# A minibinder against a Listeria YdeI-family protein

The target was the Bacteriocin-protection, YdeI or OmpD-Associated protein of Listeria fleischmannii, or possibly one domain of it.

Target sequence: MGEFKTKNGTKKRRTGMNPYINESNLTREIYPLPDDIHVLLKNYDVLEAYKRRPDFQKNDYIGWIGRAKRKETREKRINQMLTELKEGNKYMNMDYTEK

Starting binder sequence: SEIQRLMQEVMALLEKMDAEKYDKYRKMYIAIYSKYSENLGDEEADRKFEKQLRALIAALKAALAQ

Structure prediction before any mutation:
């Protein structure tokens, strides 16, 4: 986690990976959460749904979106994640039951 | 649909795996799904994905039997 601290005035920049993933729950690379995706999670009102997903799903979504070579593919993958989070019953088009 | 049923089976099998195997086979699913999702509505893409899901299910079952 880059720098953190401190008191007022030094509100940090997130320099780490993904603030919603507990690194001890994963044994592999954790992808940084891109700012545009973070904003979209908030604007579509699905940030809480994202937080409730297992850490592996959180990381998988970000890695999958980041591997898109074309902008159109990236946008489609983002929209699929947002839709699946909004509906709550899919993960990469597989059925999923939230707790 | 048959594809939905197969995906449900993949998820159920993945949930039974230890962390190392889960990571390996989940990546395989995501790779085949990524290609399929670029070609939605194409009958050949559907058939190929179904075949790939069945192969993945067989591999998952074999790994659990070890």
């Amino acid at each position: 986690m880059g720098e953190f601290k401190t008191k007022n005035g030094t509100k940090k920049r997130r320099t780490g990976m993904n603030p919603y993933i507990n690194e001890s729950n994963l044994t592999r690379e954790i992808y940084p959460l891109p700012d545009d995706i973070h904003v979209l999670l908030k604007n579509y009102d699905v940030l809480e749904a994202y937080k409730r997903r297992p850490d592996f799903q959180k990381n998988d979504y970000i890695g999958w979106i980041g591997r898109a070579k074309r902008k159109e593919t990236r946008e489609k993958r983002i929209n699929q994640m947002l839709t699946e989070l909004k509906e709550g019953n899919k993960y990469m088009n597989m059925d999923y039951t939230e707790k | 649909s048959e594809i939905q049923r197969l995906m449900q089976e993949v998820m159920a099998l993945l949930e039974k795996m230890d962390a190392e195997k889960y990571d390996k086979y989940r990546k395989m699913y995501i790779a085949i799904y990524s290609k399929y999702s670029e070609n939605l509505g194409d009958e050949e893409a559907d058939r190929k994905f179904e075949k790939q899901l069945r192969a993945l299910i067989a591999a998952l079952k074999a790994a659990l039997a070890q």

All structures and binding changes were computed rather than measured, reflecting how a predictive model rated each variant's interface.

## Helix 2 opposite the target's Arg28 and Trp64

The first step changed binder lysine 27 to histidine and was predicted to be strongly beneficial. The lysine had rested against the target's Arg28, bringing two positive charges together. Histidine kept the packing and formed hydrogen bonds with the target's Arg28 and Asp60, while binder Leu14 gained contact with target Met94. A largely uncharged ring that can both donate and accept hydrogen bonds probably suited this mixed-charge site better. The variant became the incumbent, the best design so far and the basis for the next substitution.

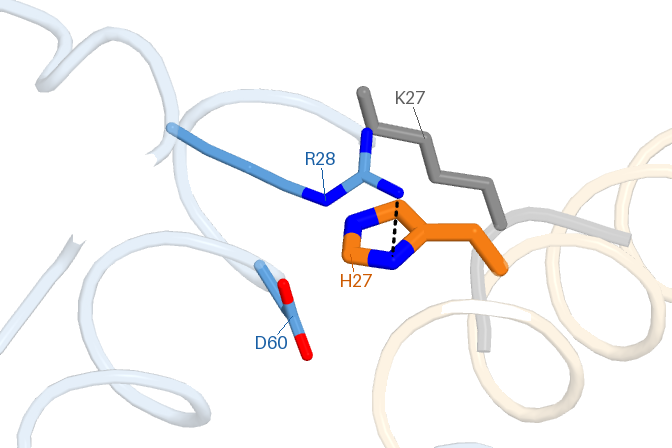
Binder lysine 27 to histidine beside target Arg28 and Asp60, with the old side chain gray, the new one orange and target residues blue. Each close-up shows one of several predicted models, with close polar atoms joined by dashes; the discussion ignores those that don't recur across predictions.

Changing binder serine 37 to leucine was predicted to be deleterious. Serine had made no consistent contact with the target, whereas leucine lay against the target's Trp64. The added hydrophobic contact did not explain the decline, and serine was retained.

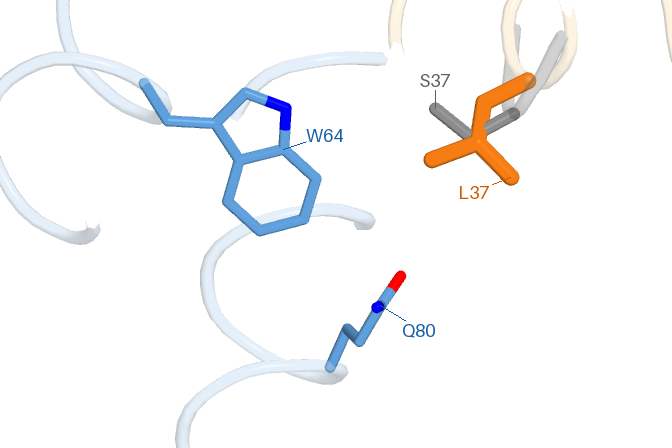
Binder serine 37 to leucine, with target Trp64 and Gln80.

The next substitution, binder aspartate 23 to leucine, was predicted to be strongly deleterious. Aspartate had packed against the target's Arg28 and formed a salt bridge with it. The variant could not be placed reliably on the target, so its contacts were unknown, although the missing negative charge was a plausible cause.

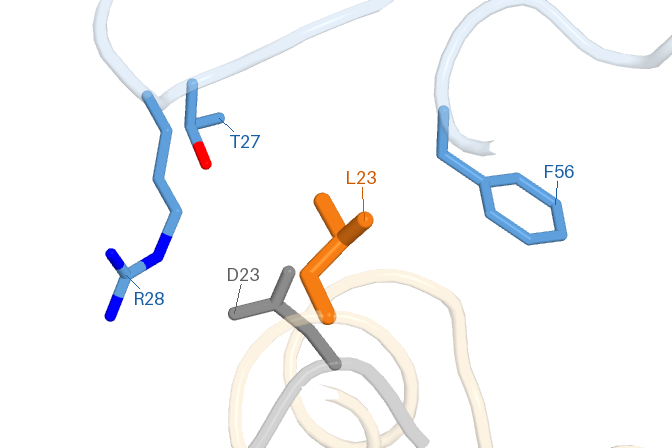
Binder aspartate 23 to leucine, with target Thr27, Arg28 and Phe56.

At the same binder position, aspartate 23 to asparagine was also predicted to be strongly deleterious. Asparagine held no lasting contact with the target, and binder Arg26 lost its packing against target Tyr91. Because asparagine has nearly the shape of aspartate without the charge, the two steps together suggested that the salt bridge was what mattered. The binder kept Asp23.

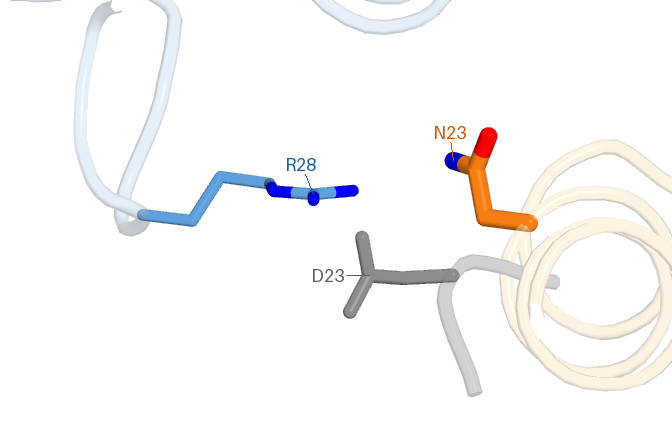
Binder aspartate 23 to asparagine, with target Arg28.

## The target's Met92–Met94 loop and neighboring helices

In helix 1 of the binder, methionine 11 to tyrosine was predicted to be neutral. Methionine had leaned on the target's Met94. Tyrosine did too, and extended along the target loop to pack against Asp95 and Tyr96 and hydrogen-bond to the backbone of Thr97. The wider footprint brought no evident advantage, and the incumbent stood.

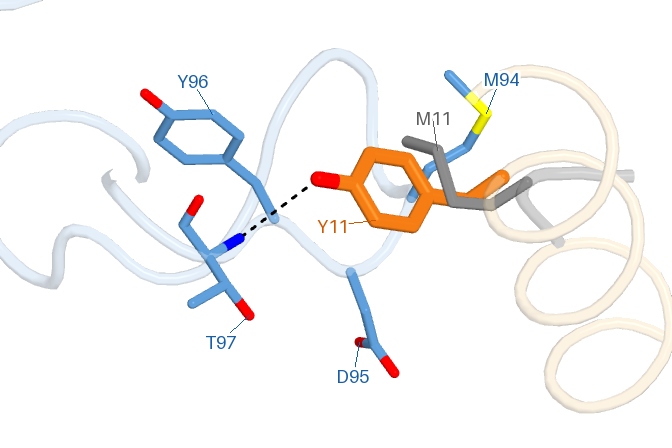
Binder methionine 11 to tyrosine, with target Met94, Asp95, Tyr96 and Thr97.

For binder tyrosine 33 to serine, the predicted effect was strongly deleterious. Tyrosine had packed against the target's Trp64, Gln80, Met92 and Asn93, with a hydrogen bond to Gln80. Serine only grazed Met92 and Asn93 of that group. Binder Leu14 and Arg26 also lost their respective contacts with target Met94 and Tyr91, and a new hydrogen bond from binder Ser37 to target Gln80 did not compensate. The large ring, which apparently bridged the target's helices and loop, was kept.

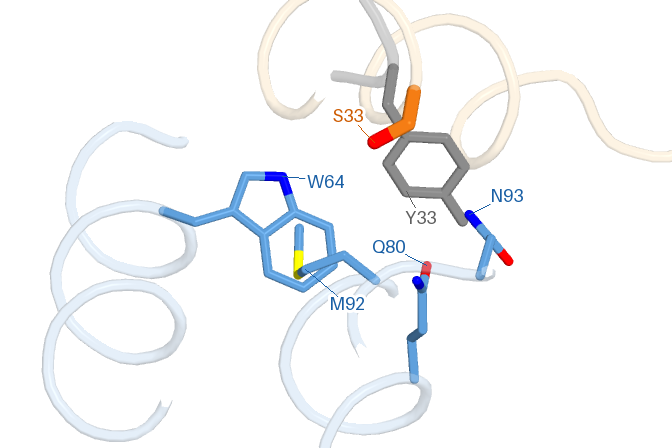
Binder tyrosine 33 to serine, with target Trp64, Gln80, Met92 and Asn93.

Converting binder arginine 26 to threonine was predicted to be deleterious. Although close to the positive charge of target Arg28, the arginine had formed a salt bridge with target Asp60 and packed against target Phe56 and Tyr91. Threonine kept only the Tyr91 contact. Binder Met11 gained packing against target Tyr91 and Tyr96, but binder Asp23 now sat near the like charge of target Asp60. The arginine's attractions seemed to outweigh its repulsion, and it stayed.

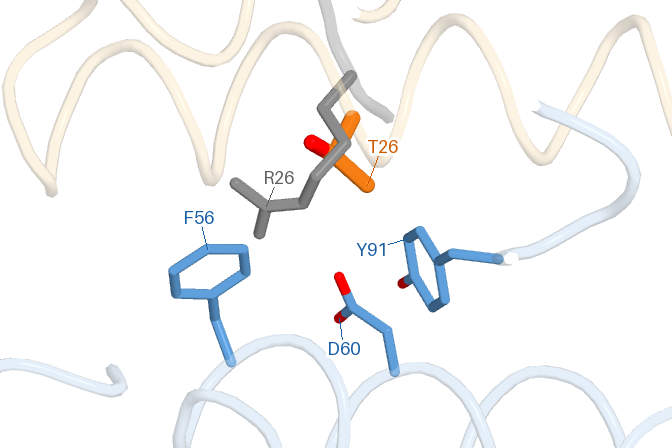
Binder arginine 26 to threonine, with target Phe56, Asp60 and Tyr91.

The step from binder tyrosine 29 to phenylalanine was predicted to be strongly deleterious. Tyrosine had hydrogen-bonded to the backbone of target Met92 while lying against that residue and target Met94. Phenylalanine retained only the Met94 contact. Packing was also lost between binder Leu14 and target Met94, and between binder Tyr33 and target Gln80, although binder Ser34 gained a backbone hydrogen bond to target Arg77. Since the two side chains differ only by a hydroxyl, its hydrogen bond probably helped seat the binder against the loop. Tyrosine remained.

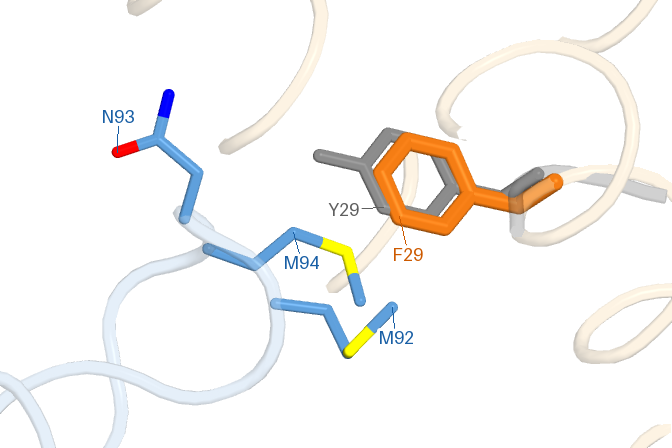
Binder tyrosine 29 to phenylalanine, with target Met92, Asn93 and Met94.

Changing binder methionine 7 to glutamine was predicted to be strongly beneficial. Methionine had packed against the target's Asn93, whereas glutamine merely brushed that residue and target Met94. Binder Leu14 also lost its Met94 contact. An amide may have been better accommodated beside the polar asparagine, but the contacts did not account for so large a gain. This variant, carrying Gln7 and His27, became the incumbent.

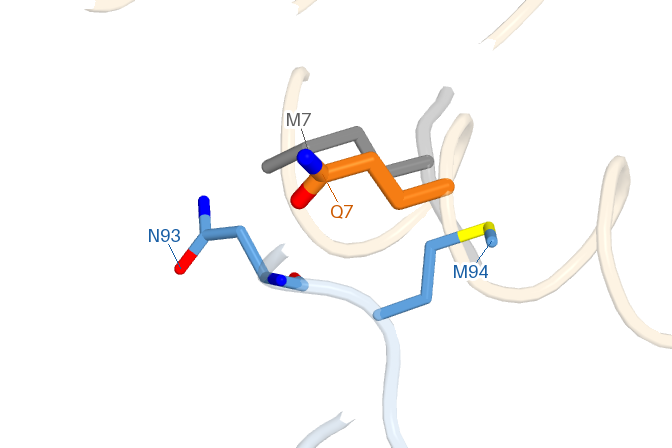
Binder methionine 7 to glutamine, with target Asn93 and Met94.

## Around the target's Phe56

The substitution of binder tyrosine 22 to asparagine was predicted to be beneficial. Tyrosine had rested on the target's Phe56, and asparagine found no regular partner. Elsewhere, binder Gln8, Val10 and Met11 gained packing against target Asp95, Met94 and Tyr91, respectively, while binder Asp23 and Arg26 lost packing against target Arg28 and Tyr91. Removing the ring may have let helix 1 settle against the target loop. Asn22 joined Gln7 and His27 in the new incumbent.

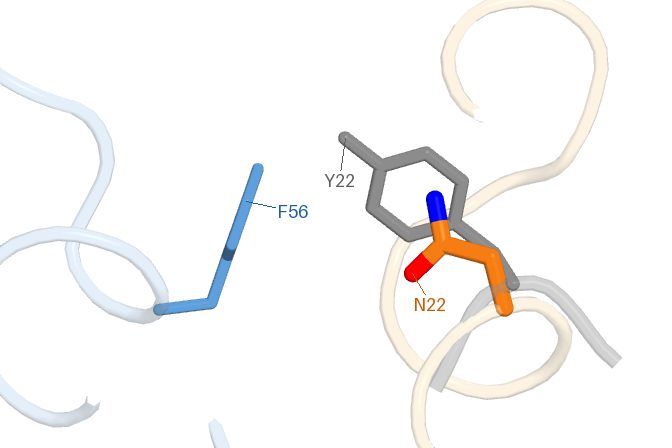
Binder tyrosine 22 to asparagine, with target Phe56.

One helical turn away, binder alanine 19 to tyrosine was predicted to be neutral. Alanine had already touched the target's Phe56. Tyrosine preserved that contact, reached target Leu26 and hydrogen-bonded to the backbone of target Thr27. The contact between binder Leu14 and target Met94, which came and went among variants, was lost. The site seemed to have room for a ring without needing one, and alanine was kept.

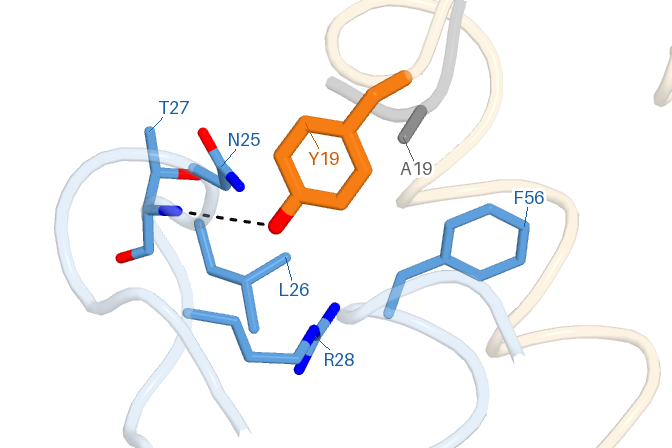
Binder alanine 19 to tyrosine, with target Asn25, Leu26, Thr27, Arg28 and Phe56.

## Along the target loop from Tyr91 to Asp95

In a loop of the binder, leucine 40 to arginine was predicted to be neutral. Leucine had no persistent contact with the target, and arginine only skimmed the target's Asn93. The position probably lay too far toward the rim for charge to matter, and the incumbent was unchanged.

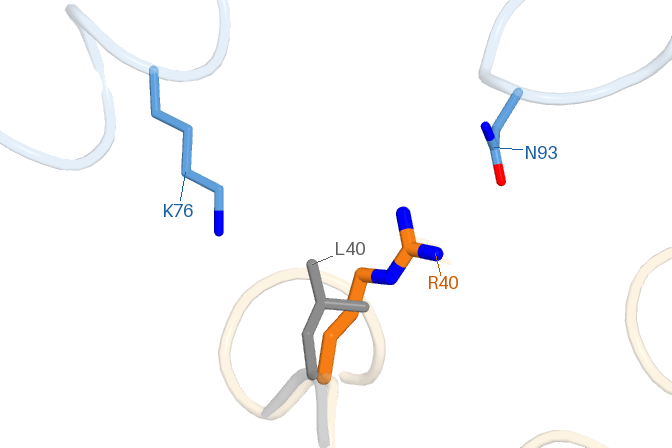
Binder leucine 40 to arginine, with target Lys76 and Asn93.

Changing binder tyrosine 29 to arginine was predicted to be strongly deleterious. Arginine still lay against target Met94 but lost both the packing and the backbone hydrogen bond at target Met92. Binder Val10 and Leu14 parted from target Met94, as did binder Ala19 from target Phe56. New packing of binder Gln7 against target Met94 and binder Asp23 against target Arg28 did not make up the difference. Arginine can donate hydrogen bonds, but apparently lacked the geometry to replace the tyrosine, and it was not adopted.

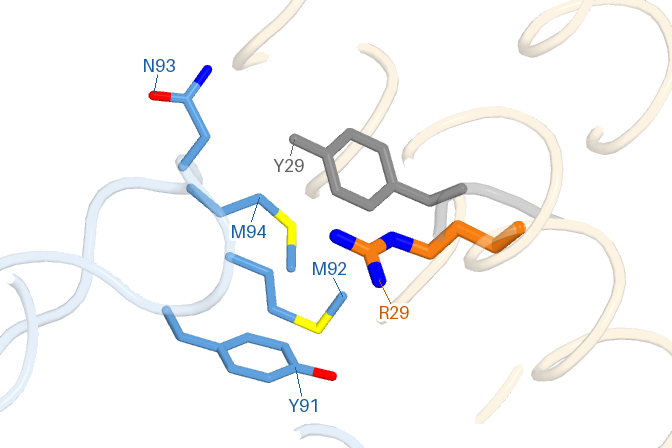
Binder tyrosine 29 to arginine, with target Tyr91, Met92, Asn93 and Met94.

For binder glutamine 8 to isoleucine, the prediction was neutral. Glutamine had packed against the target's Asp95 and hydrogen-bonded to it, while isoleucine made only glancing contact. Packing shifted elsewhere, with gains at binder Gln7 and Arg26 and losses at binder Met11, Leu14 and Ala19. The hydrogen bond appeared dispensable, but the incumbent kept its glutamine.

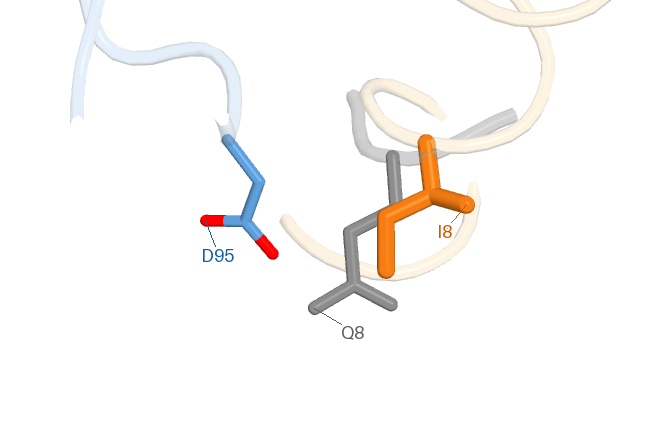
Binder glutamine 8 to isoleucine, with target Asp95.

The substitution of binder tyrosine 29 to serine was predicted to be strongly deleterious. No dependable bound arrangement emerged, so the new contacts could not be read. Serine has a hydroxyl but was presumably too short to reach the backbone of target Met92 or to cover target Met94. Together with phenylalanine and arginine, it suggested that the site needed both the hydroxyl and the ring that positioned it. Tyrosine again stayed.

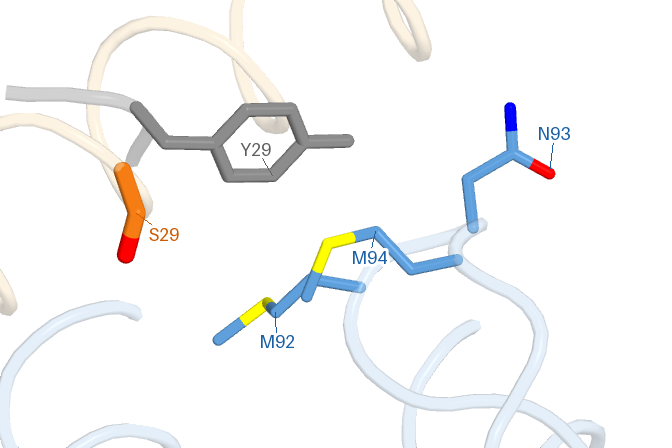
Binder tyrosine 29 to serine, with target Met92, Asn93 and Met94.

Converting binder glutamine 8 to tyrosine was predicted to be neutral. Tyrosine gave up the hydrogen bond to target Asp95 and scarcely met that residue, and binder Leu14 lost contact with target Met94. As with isoleucine, the result pointed to a tolerant position, and the substitution was not carried forward.

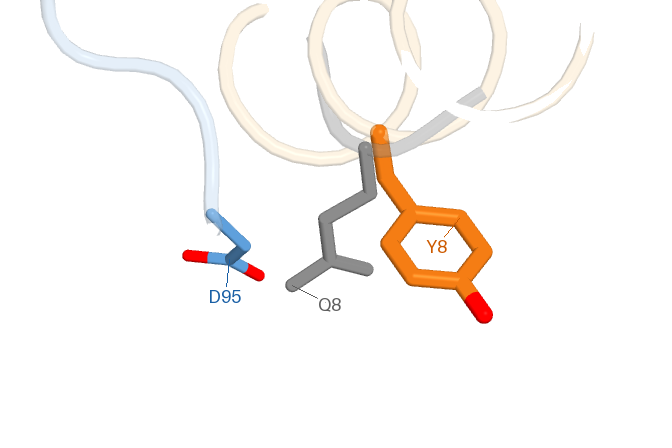
Binder glutamine 8 to tyrosine, with target Asp95.

## The interface as a whole

The best design combined lysine 27 to histidine, methionine 7 to glutamine and tyrosine 22 to asparagine. It was predicted to bind far better than the starting binder, and its interface was modelled with confidence.

Final binder sequence: SEIQRLQQEVMALLEKMDAEKNDKYRHMYIAIYSKYSENLGDEEADRKFEKQLRALIAALKAALAQ

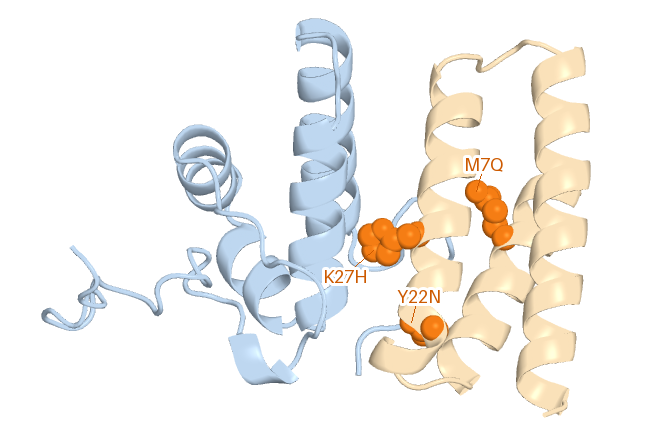
The whole final complex, with the target pale blue, the binder pale orange and side chains that differ from the start as orange spheres.

The predictions favored a binder anchored by helix 2 at two patches. Opposite the target's Arg28 and Asp60, they called for a negative charge at binder position 23, arginine over threonine at 26, and a hydrogen-bonding histidine over lysine at 27. Around the target's Met92, they favored tyrosines at binder positions 29 and 33, the first bonding to the loop backbone and the second spanning target Trp64, Gln80 and the loop. Binder Ile30, Ser34 and Glu38 also made contacts, but their importance was not tested.

Outside these patches, the predictions preferred polar amides to methionine at binder position 7 and tyrosine at 22, and were indifferent to the substitutions tried at 8, 11, 19 and 40. Added contact alone was a poor guide to improvement. The predictions argued against leucine at binder position 37, removing the charge at 23 or 26, replacing either anchoring tyrosine, and placing a positive charge beside the target's Arg28 without a compensating salt bridge.